Mutating an antibody against a GIY-YIG nuclease family protein

A loop aspartate, approached by both antibody chains, was the landmark of this site. The target was a GIY-YIG nuclease family protein from an Acetobacteraceae bacterium, possibly a single domain of it, and the binder was an antibody Fv. All structures and changes in binding described here were computed, and none was measured.

Target sequence: MPSSGMGRYYPLTNEEISQAVKVTRPGAYALGHINKGSAFCVDYIGRSDADLADCLKKHAEAKQYPYFKFMCLKSAKAAFEKECNLYHDFKPDGNDKHPEDSKGNTKEKCPRCPKI

Starting Fv: VH: QVQLQQSDAELVKPGASVKISCKASGYDSTGYKLHWVKQKPEQGLEWIGYILLYYDFLKYNEKFKGKATLTADKSSSTAYMQLNSLTSEDSAVYFCKMGRLHYWGQGTTLTVSS VL: DIVMTQSQKFMSTSLGNRVSVTCKASQNINYRLAWFQQKPGQSPKTLIYSASTRYSGVPDRFTGSGSGTDFTLTINNVQSEDLAEYFCQQLAPFPRTFGGGTKLEIK

Predicted starting complex, target first:
Amino acid sequence: MPSSGMGRYYPLTNEEISQAVKVTRPGAYALGHINKGSAFCVDYIGRSDADLADCLKKHAEAKQYPYFKFMCLKSAKAAFEKECNLYHDFKPDGNDKHPEDSKGNTKEKCPRCPKI
Amino acid sequence: QVQLQQSDAELVKPGASVKISCKASGYDSTGYKLHWVKQKPEQGLEWIGYILLYYDFLKYNEKFKGKATLTADKSSSTAYMQLNSLTSEDSAVYFCKMGRLHYWGQGTTLTVSS
Amino acid sequence: DIVMTQSQKFMSTSLGNRVSVTCKASQNINYRLAWFQQKPGQSPKTLIYSASTRYSGVPDRFTGSGSGTDFTLTINNVQSEDLAEYFCQQLAPFPRTFGGGTKLEIK
């Protein structure tokens, strides 16, 4: 059972996002559900390069996932690296593809992929 | 703009194995999960598993472990599904699809006949 | 595994009518559901994702509704080209699972 290192989970609603994410910063996030044992199960991994709350609110409006965890990070690069680590750790069912940086690259920038 | 081209229909005998191919072409297709789906007449659709063409990430539906083996050739952007120990229950149309909603191959019909 | 049930295997209707295809999930999937159309001899095509969002190019006579466990695809003003089989699929955890399908016939 991997750990996200992101602390508690929150209901994925505009109100909860505004209360939890009070600054405009890059970050990584996990979207998910609560299992029968009351544990947060990761379904989707993502990041924001600039405004984490705005990204999360778009997911809240899509209503695909009931809960989220997040981590604000100091840069878009740090957010991408955290997103990649979470993606490799959890292999989340909800993601269609491996994370890409702002230019669409995956392997050269991901800390977990073999370099070629 | 991604296109998925599958190998031709196969007619095989019970007990044999078959390897179905799915070639991805177009813009950058290497980051997407490539899924395999089985469709039998009158029985609907079953998800077999996925493979990530660029990495050795794969996942099987437990029902198909041992029956299906997923592989990929990154240099040709081609995914393969091998089906082993074929029986009449394996007769179906098999689709590859990229992502969960978008690009589908044309399907490969497998007929297992004695 | 999440079981997706389409209780109506066949439906018959006339041009211009309204039909509703239902899909039930064995557990809460929120809005993580898609609807596909498959015409004879063709690959499936996406109609609706996220329960109610039409895929690009899909006519607005196709609407999706519902959340949680109960979902409906409604086809208003049925046209002759709507002769097809309609499947739901849950987009929640693996394994991805499909409904058994509903064949729409047009008299």

Antibody residues carry HC (heavy chain) or LC (light chain) and are numbered sequentially along each chain; all other residues are the target's. The aspartate, Asp93, formed a salt bridge with HC Lys59 and hydrogen bonds with LC Phe94 and LC Arg96. Each mutant was made from, and compared with, the best design so far, called the template.

HC F57V + LC P93I changed a CDR-H2 ring lying against Tyr87 and Lys91 and a CDR-L3 proline that grazed Asp93. The pair was predicted to impair binding. The model could not place the mutant reliably, so lost ring contact and a loosened loop were both possible causes.

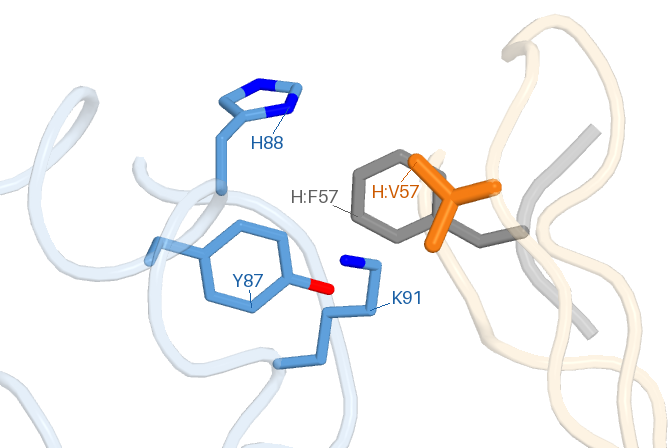
HC F57V near target Tyr87, His88 and Lys91, with the old side chain gray, the new one orange and target residues blue. These views use one predicted model apiece and draw its polar contacts as dashes; the text counts only contacts that most of the models share.

LC N30K replaced a CDR-L1 asparagine that just reached Pro66. The modelled interaction got weaker. No dependable pose emerged, though a positive charge may have been unwelcome so near Lys63.

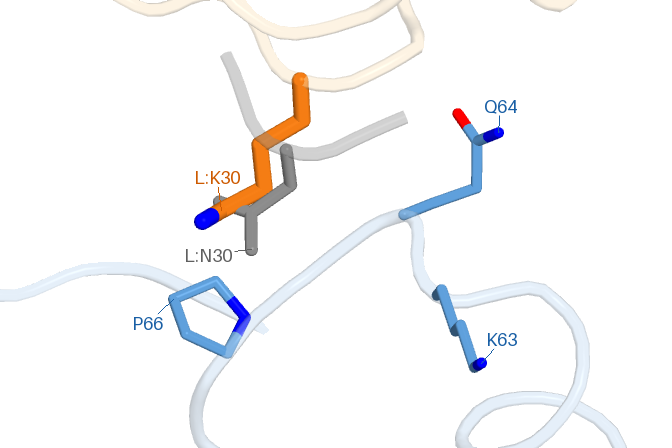
LC N30K with target Lys63, Gln64 and Pro66.

HC K33M altered a CDR-H1 lysine that hydrogen-bonded to the backbone of Pro92 and Asn95 and paired its own backbone with that of Asp96. By the model, this mutant was less likely to bind. Its placement was uncertain, but methionine has no amino group to offer backbone carbonyls, a plausible reason.

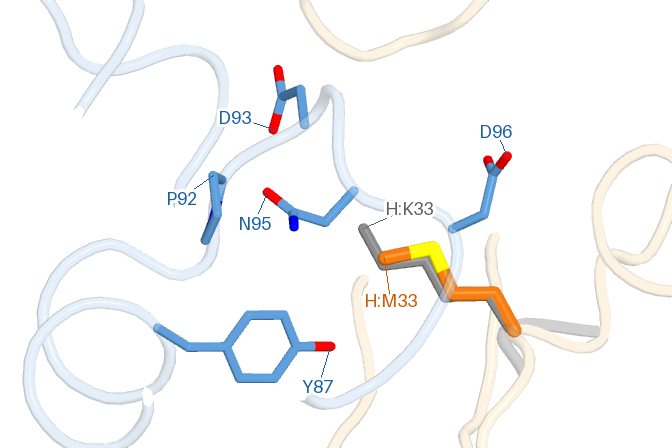
HC K33M with target Tyr87, Pro92, Asp93, Asn95 and Asp96.

HC L52F enlarged a CDR-H2 residue that brushed Tyr87. It was predicted to improve binding and became the template. The ring touched Tyr87 and His98 only lightly, while HC Asp28 no longer lay close to the like-charged Glu100. That relief may have helped, but the local contacts explained little.

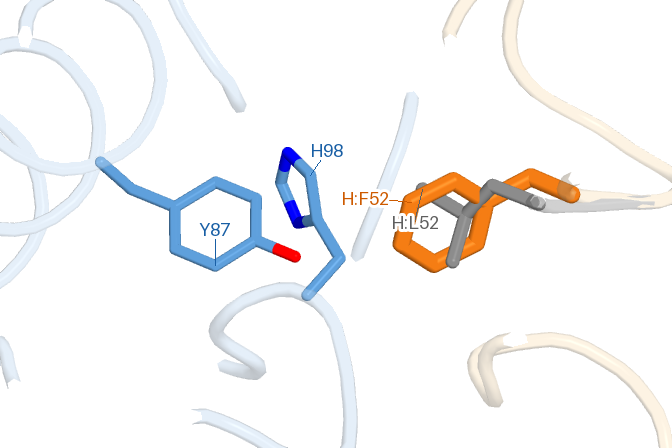
HC L52F with target Tyr87 and His98.

HC G99N added a side chain in CDR-H3, where glycine had marginal contact with Asp96. The modelled interaction weakened. With no trustworthy pose to inspect, crowding or a strained backbone could only be suspected.

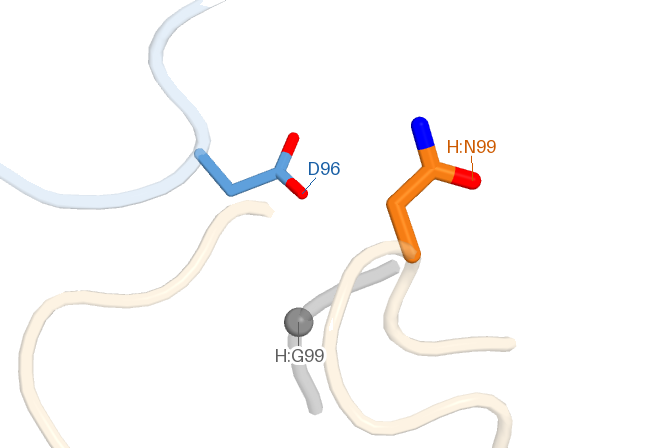
HC G99N with target Asp96.

LC Y31R exchanged a CDR-L1 tyrosine resting against Lys63. This mutant was more likely to bind, by the model, and was carried forward. Arginine kept the Lys63 contact, and HC Asp28 returned to the vicinity of Glu100. Neither observation accounted for the gain.

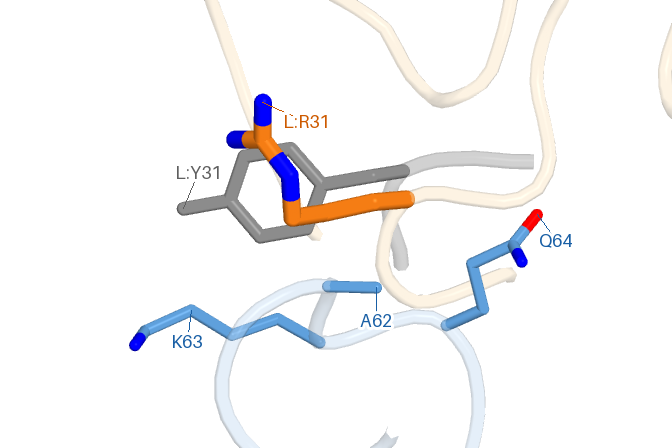
LC Y31R with target Ala62, Lys63 and Gln64.

HC F57I + LC R32K replaced the ring against Tyr87 and Lys91 and a CDR-L1 arginine lying along Gln64 and Tyr65. Together they were predicted to impair binding greatly, and the pose was unresolved. Both mutations preserved general character, greasy or positive, but removed a flat group, so shape may have mattered at either position.

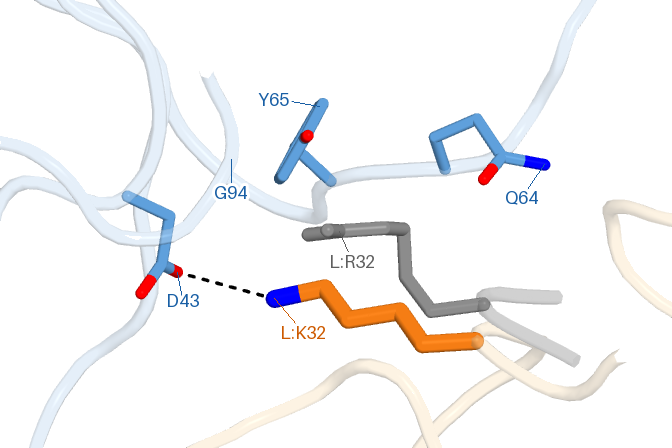
LC R32K with target Asp43, Gln64, Tyr65 and Gly94.

LC N30Y returned to the asparagine, which now skimmed Lys63, Gln64 and Pro66. The modelled interaction got stronger, making this the new template. Tyrosine settled against Gln64 and Pro66, and HC Phe57 gained contact with His88. Aromatic rings stack well on proline, which probably gave tyrosine an advantage over both asparagine and lysine.

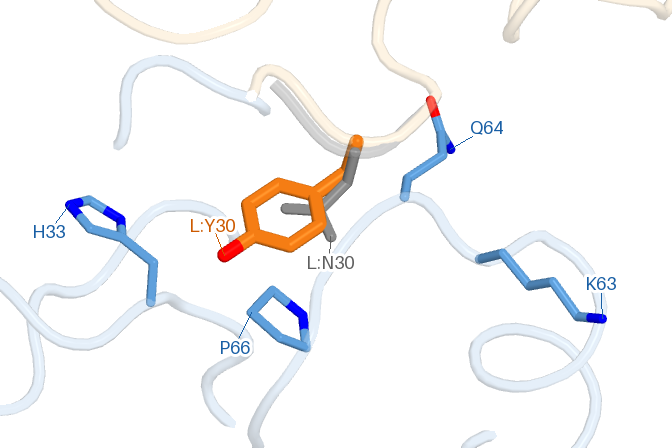
LC N30Y with target His33, Lys63, Gln64 and Pro66.

HC F57Q + LC F94K changed the ring covering Tyr87, His88 and Lys91, along with a CDR-L3 ring that lay against Asp93 while its backbone hydrogen-bonded to that residue. The model made this mutant far less likely to bind. HC Gln57 retained only Lys91, and LC Lys94 hardly reached Asp93 despite its opposite charge. Lost aromatic surface was a likely cause, though the blame could not be divided.

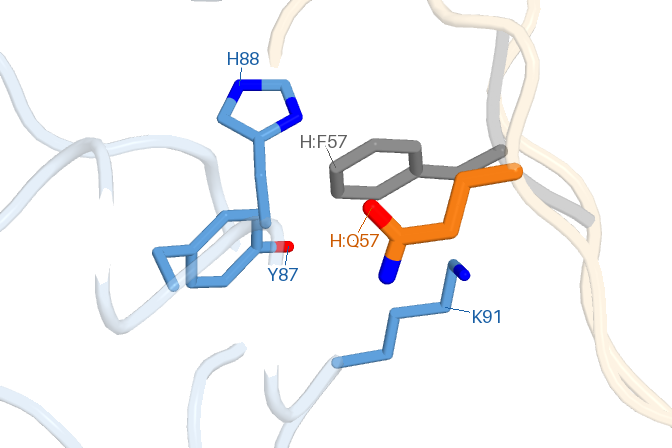
HC F57Q with target Tyr87, His88 and Lys91.

HC Y55Q + LC R31L altered the arginine beside Lys63 and a CDR-H2 tyrosine that contacted His98, Lys107 and Cys113 and hydrogen-bonded to Thr106. The modelled interaction got much weaker. HC Gln55 kept only Cys113, LC Leu31 still met Lys63, and HC Phe57 lost His88. The visible losses pointed toward the missing tyrosine, without clearing the leucine.

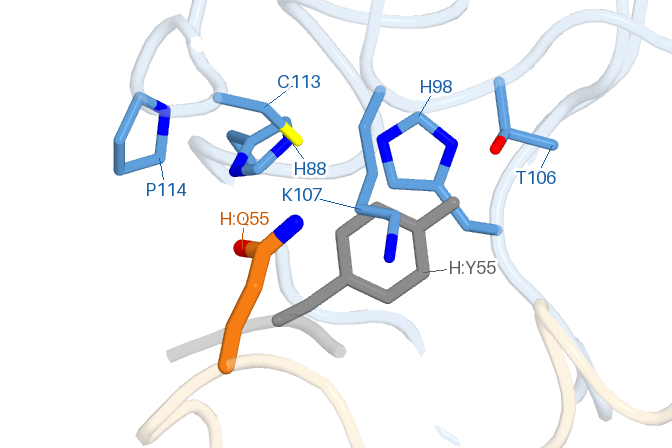
HC Y55Q with target His88, His98, Thr106, Lys107, Cys113 and Pro114.

HC R100D reversed the charge of a CDR-H3 arginine that lay against Asp96, formed a salt bridge with it and hydrogen-bonded to the Gly94 backbone. Predicted binding was about unchanged, and the template stayed. The aspartate sat near the like-charged Asp96 but hydrogen-bonded to it through its own backbone. That bond may have compensated, or the salt bridge may have been worth little, as exposed ones often are.

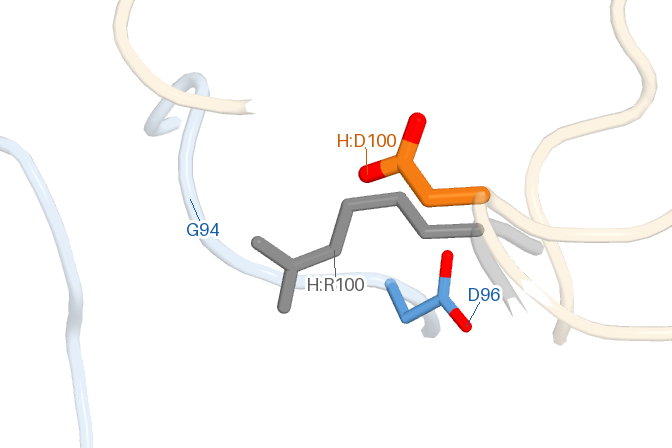
HC R100D with target Gly94 and Asp96.

LC R31Y put the original tyrosine back in place of the arginine against Lys63. The reversion was predicted to impair binding. Tyrosine still contacted Lys63, but neighbouring LC Tyr30 lost Gln64. Arginine had now been favored in two backgrounds, perhaps because it let CDR-L1 sit better than a ring did.

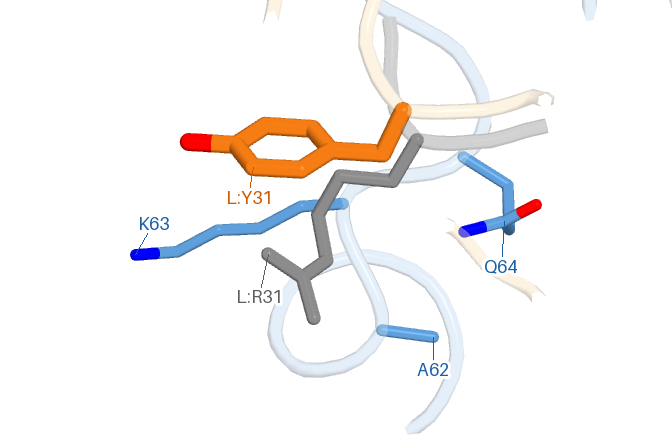
LC R31Y with target Ala62, Lys63 and Gln64.

HC F52G + LC S50M changed a phenylalanine in faint contact with Tyr87, Lys97 and His98 and a CDR-L2 serine at the edge of Gln64. By the model, the mutant was more likely to bind, and both mutations entered the template. LC Met50 lay against Gln64, while HC Gly52 made no lasting contact. HC Tyr55 left Cys113 to rest against Tyr87 and hydrogen-bond to it. The gain could have come from the longer methionine, the room left by glycine, or both.

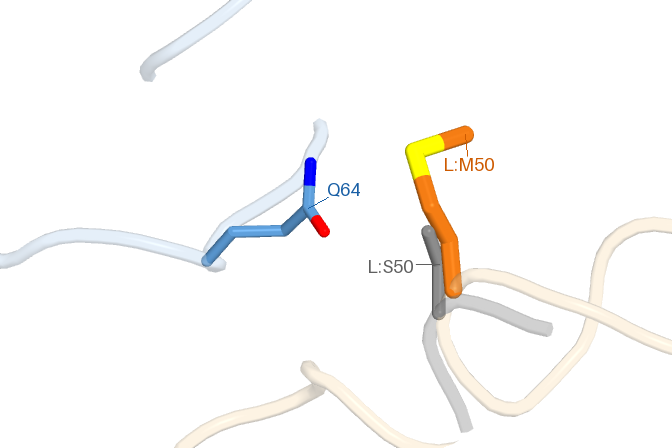
LC S50M with target Gln64.

HC Y55S shortened the tyrosine that now bonded to Tyr87 and lay against both it and His98. The modelled interaction got weaker. Serine made no steady contact, and although HC Arg100 regained its bond to Gly94, HC Lys33 lost packing against Asp96, and LC Ala92 and LC Phe94 lost interactions with Asp93. A hydroxyl was apparently insufficient without the ring's reach and surface.

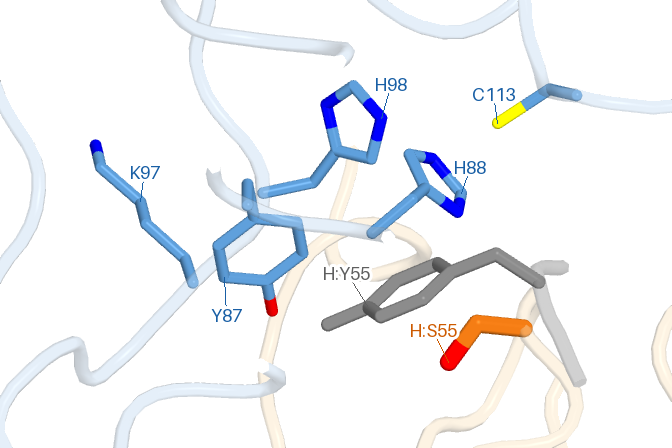
HC Y55S with target Tyr87, His88, Lys97, His98 and Cys113.

LC R32S trimmed the arginine that lay along Gln64 and Tyr65 and hydrogen-bonded to the Gln64 backbone. It was predicted to impair binding severely. Serine kept a bond to that backbone but lost the packing, and the same Asp93 and Asp96 contacts slipped as in the previous mutant. New hydrogen bonds from HC Tyr50, HC Arg100 and LC Arg31 did not make up for it, suggesting that the long, flat-ended side chain helped seat the antibody.

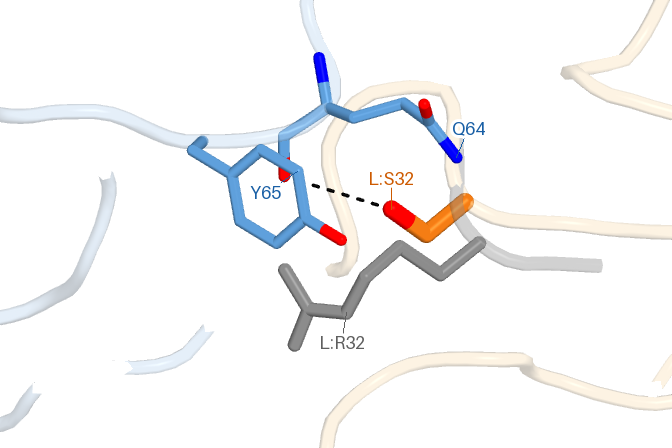
LC R32S with target Gln64 and Tyr65.

HC G52I added bulk where glycine had no steady target contact. The mutant was less likely to bind, by the model. Isoleucine merely brushed Tyr87, while HC Tyr55 lost its hold on that residue and HC Lys33 its packing against Asp96; HC Tyr54 gained Cys113. The branched side chain probably disturbed its neighbours. Since phenylalanine had earlier beaten leucine, size alone did not explain this position.

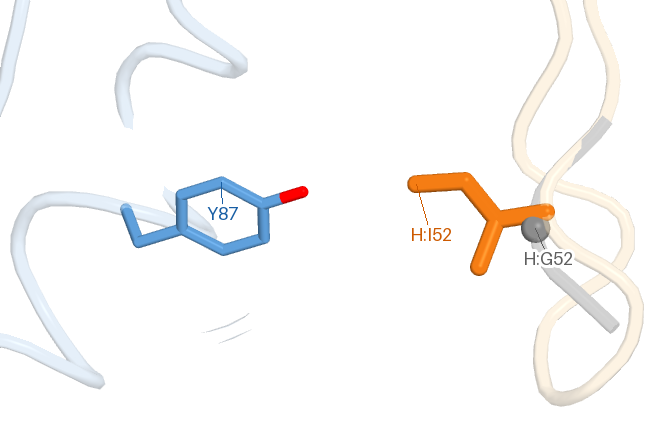
HC G52I with target Tyr87.

HC G31E replaced a CDR-H1 glycine whose backbone hydrogen-bonded to that of His98. The modelled interaction became far weaker. The backbone bond survived and HC Arg100 gained one to Gly94, so the contacts did not explain the loss. Glutamate may have fitted poorly where the backbones ran so close.

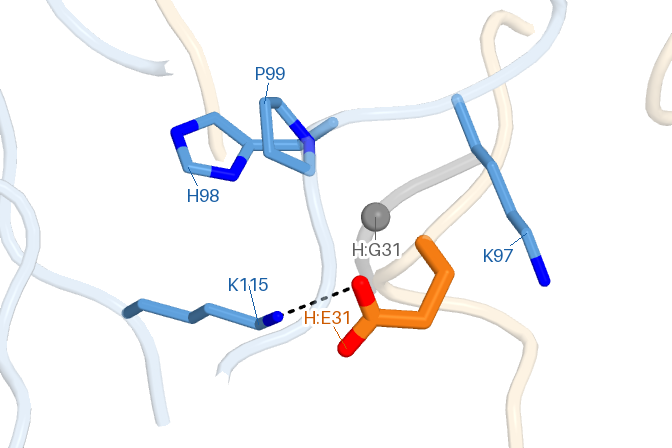
HC G31E with target Lys97, His98, Pro99 and Lys115.

The best design overall carried HC L52G + LC N30Y + LC Y31R + LC S50M. It was predicted to bind far better than the starting Fv, with a confidently modelled interface.

Final Fv: VH: QVQLQQSDAELVKPGASVKISCKASGYDSTGYKLHWVKQKPEQGLEWIGYIGLYYDFLKYNEKFKGKATLTADKSSSTAYMQLNSLTSEDSAVYFCKMGRLHYWGQGTTLTVSS VL: DIVMTQSQKFMSTSLGNRVSVTCKASQNIYRRLAWFQQKPGQSPKTLIYMASTRYSGVPDRFTGSGSGTDFTLTINNVQSEDLAEYFCQQLAPFPRTFGGGTKLEIK

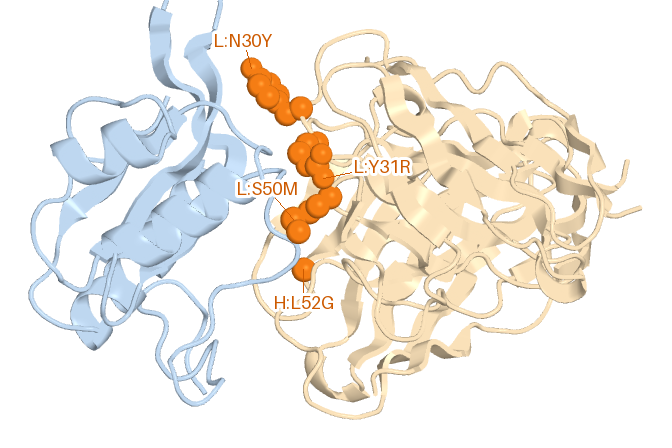
The final complex, with the target pale blue, the antibody pale orange and side chains that differ from the start as orange spheres.

Along the target loop from Pro92 to His98, the predictions favored keeping HC Lys33 to bond to the backbone and HC Gly31 beside His98. HC Lys59, LC Phe94 and LC Arg96 surrounded Asp93, although none was tested alone. Around Tyr87 they favored aromatic rings at HC 55 and HC 57, the latter judged only from double mutants, and glycine over isoleucine at HC 52.

From Ala62 to Pro66, the predictions favored long or flat side chains: LC Tyr30 against Pro66, LC Arg31 against Lys63 and finally bonded to the Ala62 backbone, and above all LC Arg32 along Gln64 and Tyr65. LC Met50 added contact with Gln64, though its own contribution was never isolated.

The changes to avoid, by the model, were shrinking these contact residues, placing lysine at LC 30, and replacing the glycines at HC 31 and HC 99 with larger polar residues. Charge pairing alone was a poor guide, since reversing the charge at HC 100, opposite Asp96, left predicted binding about the same.